The binder covers a patch of loops, short strands and a small helical turn on the small subunit of nitrite reductase (NADH) from Geodermatophilaceae. The surface mixes prolines, leucines and glycines with a few charged and polar side chains. The binder is a helical miniprotein of 86 residues that meets it with its second and third helices.

Target sequence: MSAPHLEAAAPTTPGTALGSPATDVAVPGTAPAPAARAHVVGRAEDVPAGEGRAFVAGGVQVAVFRLRDGSLHATQAACPHAGGPLADGQTDPDVLVCPLHLYGFRWSDGTSTGGVGRLTLYPVRETDGLLVVEV

Starting design: NRELDRYEREFKRLVRRLRRILRRHGLRELEELLDLAERVFTHIIRKYRRYDAAGIPLSPWSQMWKSGRVDHYRDMFEEKIREALQ

All structures and binding effects here are predictions from computer-built interfaces, and none is measured.

## Round 1: Arg50Ile

If the binder undergoes Arg50Ile, its complex with the target is predicted to form far less readily. In helix 2, Arg50 lies against the target's Pro48 and makes a salt bridge with its Glu51. Isoleucine, short and uncharged, only grazes Glu51, so the lost charge pair is a likely cause. The starting sequence remains the working design.

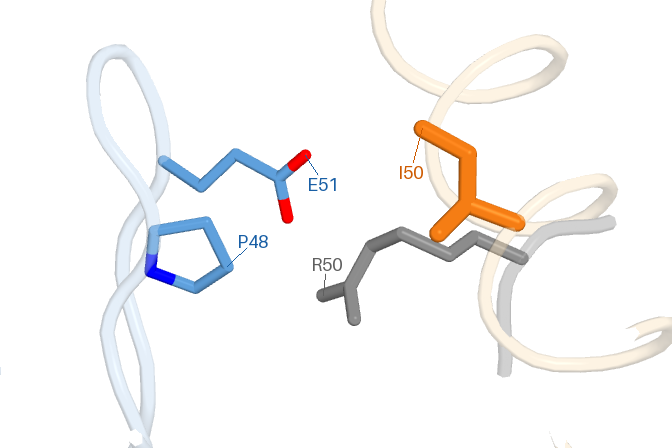
Arg50Ile beside the target's Pro48 and Glu51, with the old side chain gray, the new one orange and target residues blue. Each close-up shows one of several predicted models, with close polar atoms joined by dashes; the text follows the consensus of the predictions, so the two can differ.

## Round 2: Trp61Arg

For the Trp61Arg variant, predicted affinity rises relative to the working design. The helix 3 tryptophan rests on the target's Gly83, Gly84 and Pro85. Arginine keeps the packing on Gly84 and Pro85, reaches Ala78, and hydrogen bonds to the target's Gln61 and Gly83 backbone. Its long stem and polar tip seem to suit a site offering both surface to cover and hydrogen-bond partners. The substitution is carried forward.

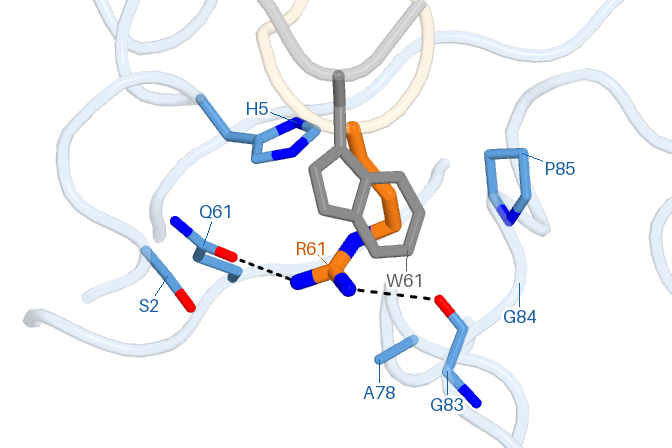
Trp61Arg with the target's Gln61, Ala78, Gly83, Gly84 and Pro85.

## Round 3: Leu58Met

The binder is changed by Leu58Met, with no net effect on modelled binding. Neither side chain at this binder loop position touches the target steadily, which probably explains the indifference. Leu58 stays.

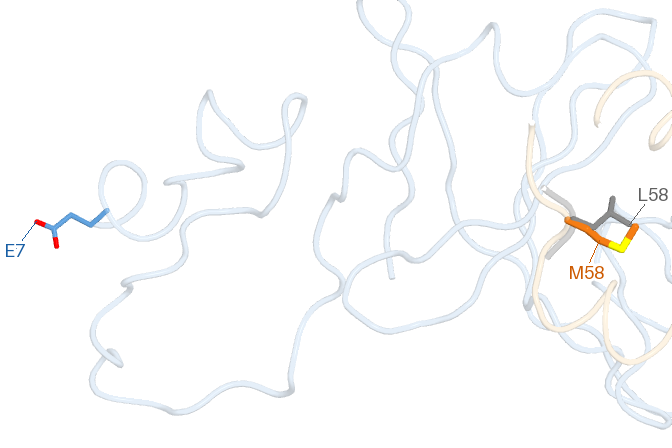
Leu58Met with the target's Glu7.

## Round 4: Tyr7Glu+Ile44Ala+Gly68Ala

Tyr7Glu+Ile44Ala+Gly68Ala likely makes a better binder than the working design, by prediction. Binder positions 7 and 68 have no steady target contact before or after. In helix 2, Ile44 packs against the target's Asp88 and Pro99, whereas alanine merely brushes Asp88. The binder's Arg61 also loses its hydrogen bond to the target's Gly83.

These contacts do not explain the gain. Alanine favors a helix more than glycine does, and a smaller residue 44 may leave the target's Asp88 more room, but no substitution can be credited alone. All three enter the working design.

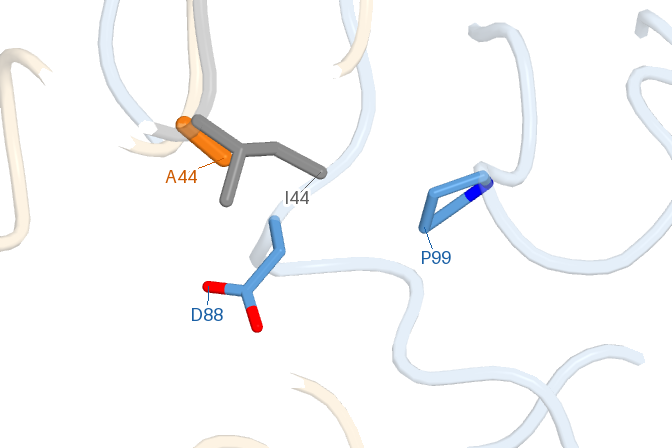
Ile44Ala with the target's Asp88 and Pro99.

## Round 5: Leu36Met+His43Asp+His72Val

With Leu36Met+His43Asp+His72Val, the complex is expected to form far less readily, and the model cannot place the binder with confidence. In the working design, Leu36 covers the target's Val97 and Leu102, His43 hydrogen bonds to the Gly50 and Gly89 backbones, and His72 bonds to the Leu100 backbone. Aspartate and valine side chains cannot donate such bonds, a plausible but unisolated cause. The variant is dropped.

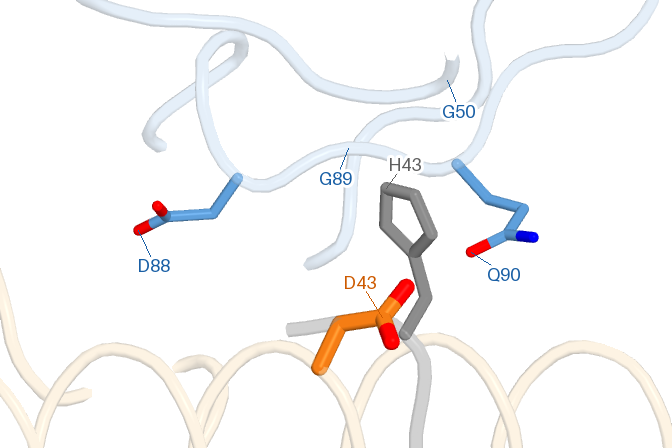
His43Asp with the target's Gly50, Asp88, Gly89 and Gln90.

## Round 6: Arg39His+Asp71Val+Tyr73Trp

For the Arg39His+Asp71Val+Tyr73Trp variant, computed affinity falls sharply. Binder residue 39 still just touches the target's Gln90, and residue 71 still has no steady contact. Trp73, like the tyrosine, hydrogen bonds to the target's Pro99 backbone and packs on Leu102. The binder shifts, however, and its Arg50 leaves the target's Pro48. The larger ring may fit awkwardly, though the contacts give no clear explanation. None is kept.

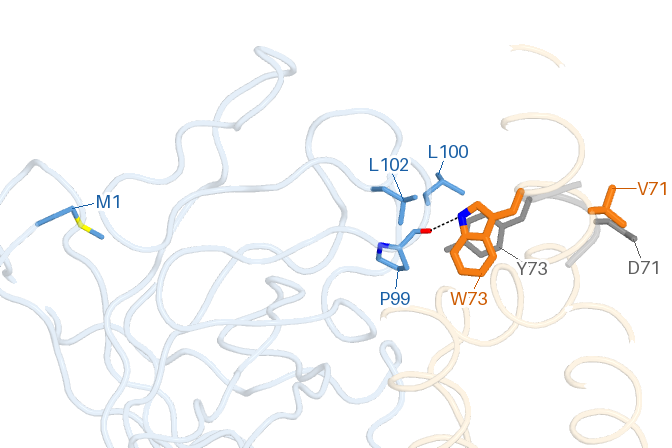
Tyr73Trp and Asp71Val with the target's Pro99, Leu100 and Leu102.

## Round 7: Ala68Ser

Ala68Ser leaves predicted binding about where it was. Both small side chains sit in helix 3 without a steady target contact, so the added hydroxyl appears to gain nothing. Ala68 stays.

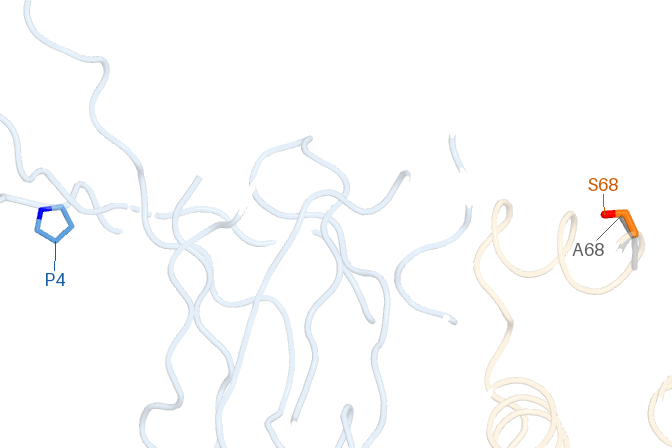
Ala68Ser with the target's Pro4.

## Round 8: Ile56Glu

Ile56Glu in the binder is modelled as on par with the working design. This loop isoleucine barely reaches the target's Arg53, while glutamate forms a salt bridge with it. The binder's Tyr51 also gains a hydrogen bond to Arg53. A charge pair on a loop may only repay the cost of shedding water and losing mobility. Ile56 is retained.

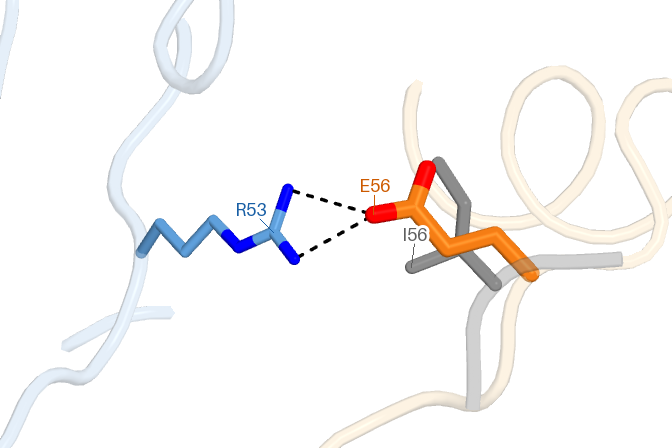
Ile56Glu with the target's Arg53.

## Round 9: Val40Thr+Arg50Pro+Ile56Leu

If the binder undergoes Val40Thr+Arg50Pro+Ile56Leu, the complex is predicted to form much less readily. Thr40 keeps valine's backbone hydrogen bond to the target's Gln90 and its packing on Pro99 and Leu102, and Leu56 makes only glancing contacts. Pro50 gives up the target's Pro48 and Glu51.

The binder shifts, its Tyr48 loses the target's Asp88, and its Lys47 nears the like-charged target Arg53. Proline both removes the salt bridge and tends to disrupt helices, making it the leading suspect. The set is discarded.

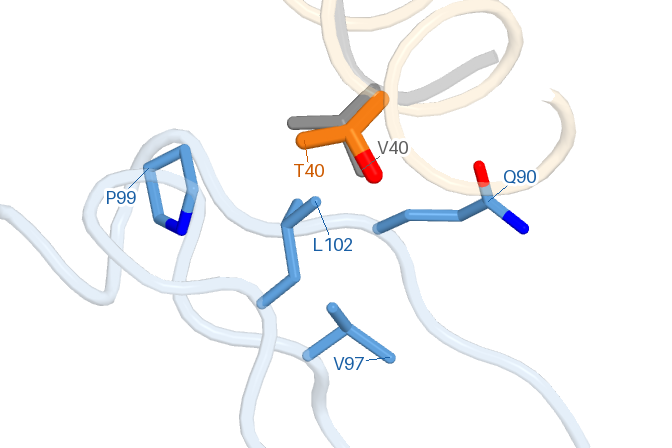
Val40Thr with the target's Gln90, Val97, Pro99 and Leu102.

## Round 10: Asp71Glu

For the Asp71Glu variant, predicted affinity stays level. The helix 3 position keeps its charge and still has no steady target partner. The binder's Arg50 slips off the target's Pro48 but keeps its salt bridge, suggesting that the charge pair is the more valuable contact. Asp71 stays.

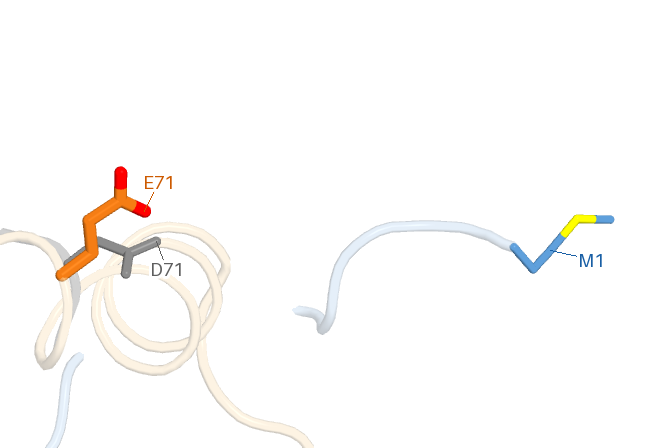
Asp71Glu with the target's Met1.

## Round 11: Ala37Leu+Tyr48Lys+Arg50Ile

The binder is changed by Ala37Leu+Tyr48Lys+Arg50Ile. What follows is a large predicted impairment, with no reliable binding arrangement found. Arg50Ile is already costly alone in the starting design. Here the binder also loses the Tyr48 side chain that packs against and hydrogen bonds to the target's Asp88, and adds bulk where Ala37 grazes the target's Leu102. Their separate effects are unknown, and none is adopted.

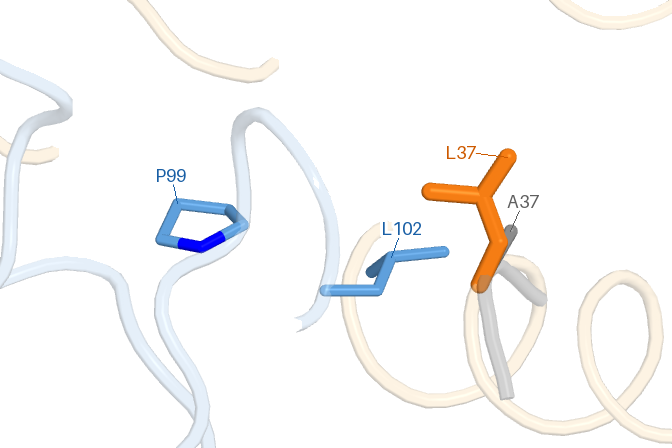
Ala37Leu, laid onto the earlier design's pose, with the target's Pro99 and Leu102.

## Round 12: Trp65Leu

Trp65Leu is expected to bind about as well as the working design. Leucine in helix 3 covers the same target residues as tryptophan: Pro85, Pro99 and Leu100. This nonpolar patch apparently accepts a hydrophobic side chain without an aromatic ring, although small contact changes elsewhere may help compensate. Trp65 remains.

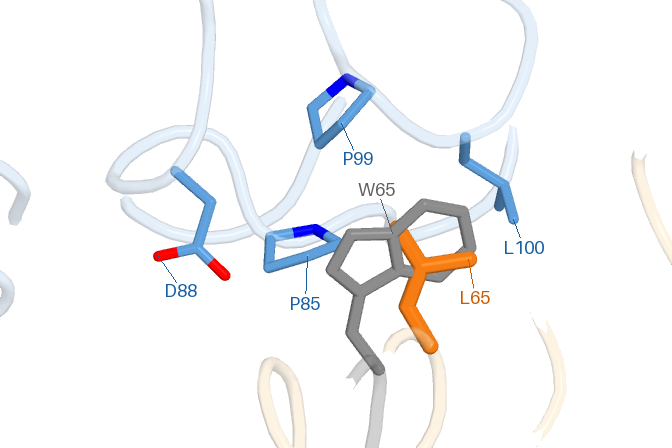
Trp65Leu with the target's Pro85, Asp88, Pro99 and Leu100.

## Round 13: Leu33Phe+Arg50Leu+Asp75Gln

With Leu33Phe+Arg50Leu+Asp75Gln, the modelled complex forms less readily. Phe33 packs on the target's Leu102 as leucine does, and binder position 75 has no steady contact either way. Leu50 loses the target's Pro48 and only skims Glu51. The missing salt bridge is again the likeliest cause, though this drop is milder than with the other position 50 variants. The working design is unchanged.

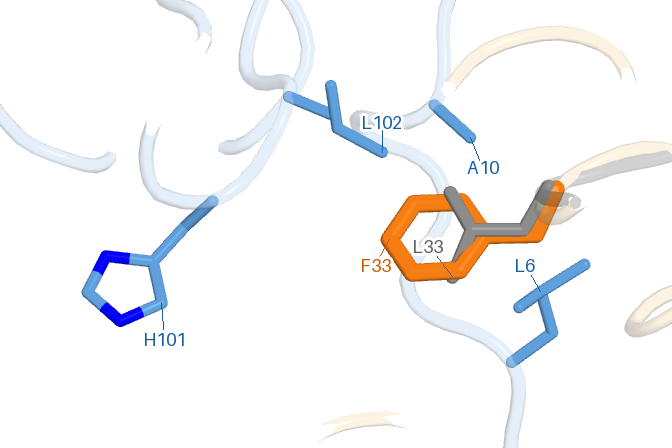
Leu33Phe, with the old binder laid onto the new pose, near the target's His101 and Leu102.

## Round 14: Asp75Asn

For the Asp75Asn variant, computed affinity holds steady. A negative charge is removed from helix 3, but neither residue engages the target consistently, so that charge seems unimportant to the interface. Asp75 stays.

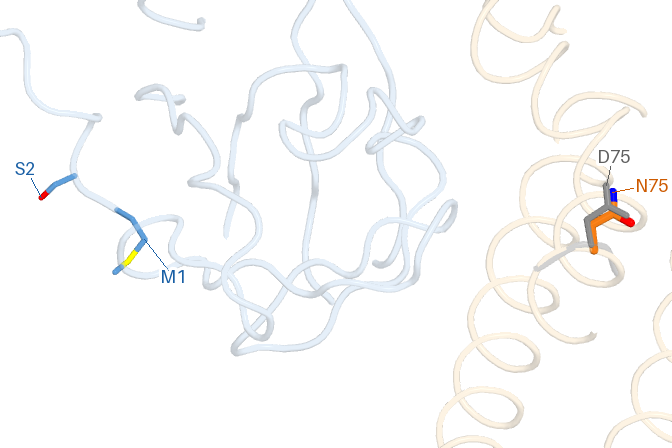
Asp75Asn with the target's Met1 and Ser2.

## Round 15: Arg39His

Arg39His has no net effect on predicted binding. Both residues at this helix 2 position only brush the target's Gln90, and the binder shifts without apparent cost. The loss in round 6 therefore probably involves Asp71Val, Tyr73Trp or the combination. Arg39 is retained.

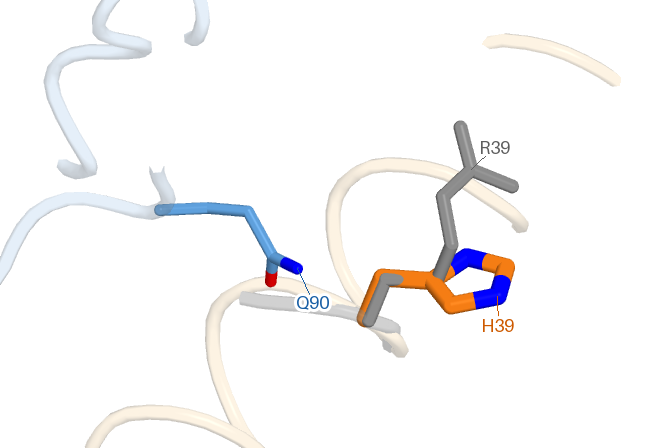
Arg39His with the target's Gln90.

## Round 16: Lys47Glu+Tyr51Phe+Tyr73Val

Lys47Glu+Tyr51Phe+Tyr73Val gives a far poorer predicted binder, whose position on the target is uncertain. In the working design, Lys47 forms a salt bridge with the target's Asp88, hydrogen bonds to the Gly52 and Ala87 backbones, and lies along Glu51. Glutamate would bring a negative charge to this acidic site. Valine cannot make Tyr73's side-chain bond to the target's Pro99 backbone, while the binder's Tyr51 has only light contacts to lose. Charge reversal is a plausible cause but is not tested alone. All three are dropped.

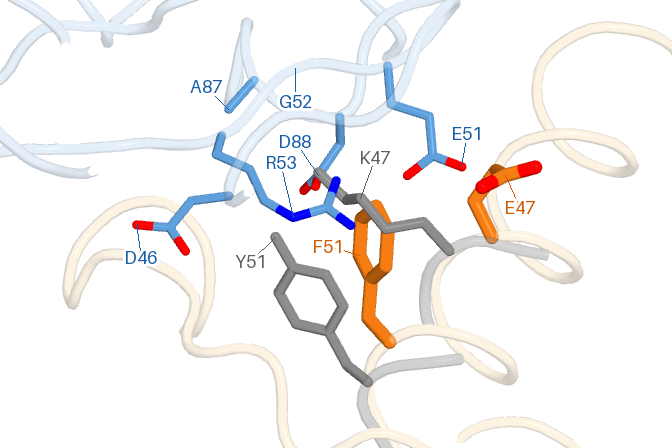
Lys47Glu and Tyr51Phe with the target's Glu51, Gly52, Arg53, Ala87 and Asp88.

## Round 17: Leu36Tyr+His43Thr+Trp65His

If the binder undergoes Leu36Tyr+His43Thr+Trp65His, the complex is predicted to form far less readily. Tyr36 leaves the target's Leu102 but keeps Val97, spreads onto Ala3, Pro4 and Gln90, and hydrogen bonds to Asp92. Thr43 loses histidine's bonds to the target's Gly50 and Gly89 backbones. His65 gains a bond to the target's Gly83 backbone but leaves Pro99, and the binder shifts. The new contacts apparently cannot replace those lost, though no single substitution can be blamed. None is kept.

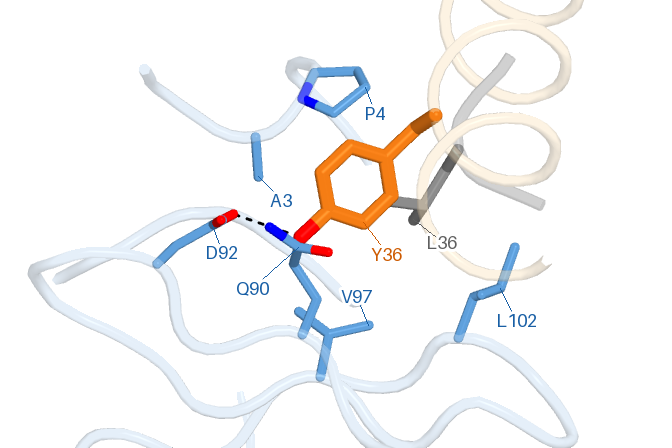
Leu36Tyr with the target's Ala3, Pro4, Gln90, Asp92, Val97 and Leu102.

## What the predictions favor

The best design overall comes from round 4 and carries Tyr7Glu+Ile44Ala+Trp61Arg+Gly68Ala. It is predicted to bind better than the start, with a confidently modelled interface.

Final design: NRELDREEREFKRLVRRLRRILRRHGLRELEELLDLAERVFTHAIRKYRRYDAAGIPLSPRSQMWKSARVDHYRDMFEEKIREALQ

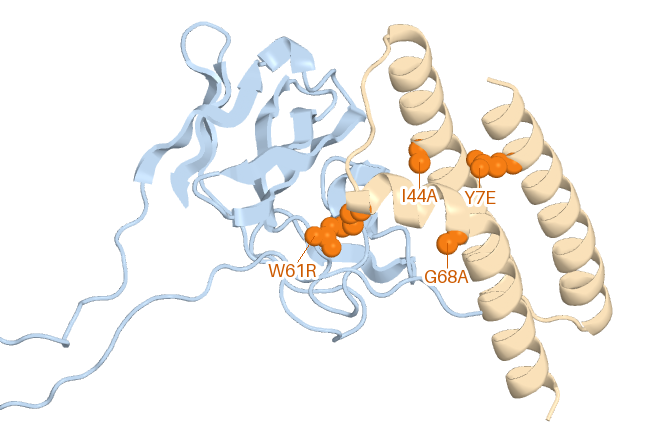
The final complex, with the target pale blue, the binder pale orange and the side chains that differ from the start as orange spheres.

The predictions favor positive side chains facing the target's acidic residues. The clearest case is the binder's Arg50 against Glu51, since every variant replacing it fares worse. The binder's Lys47, supported by Tyr48 and Ser62, engages the target's Asp88. At binder position 61, arginine is preferred to tryptophan, reaching the target's Gln61 while covering Pro85.

The nonpolar surface favors hydrophobic cover: binder Leu33, Leu36 and Val40 over the target's Val97, Pro99 and Leu102, and tryptophan or leucine at position 65 over Pro85, Pro99 and Leu100. Exposed target backbone is met by the binder's His43, His72 and Tyr73. These three are worth preserving, although they, like Lys47 and Tyr48, are changed only in combinations.

The substitutions tried singly at binder positions 39, 56, 58, 68, 71 and 75 offer no predicted gain. The results argue against uncharged residues at position 50 and, less directly, against an acid at 47 or short side chains at 43 and 72 that give up the hydrogen bonds to the target's backbone.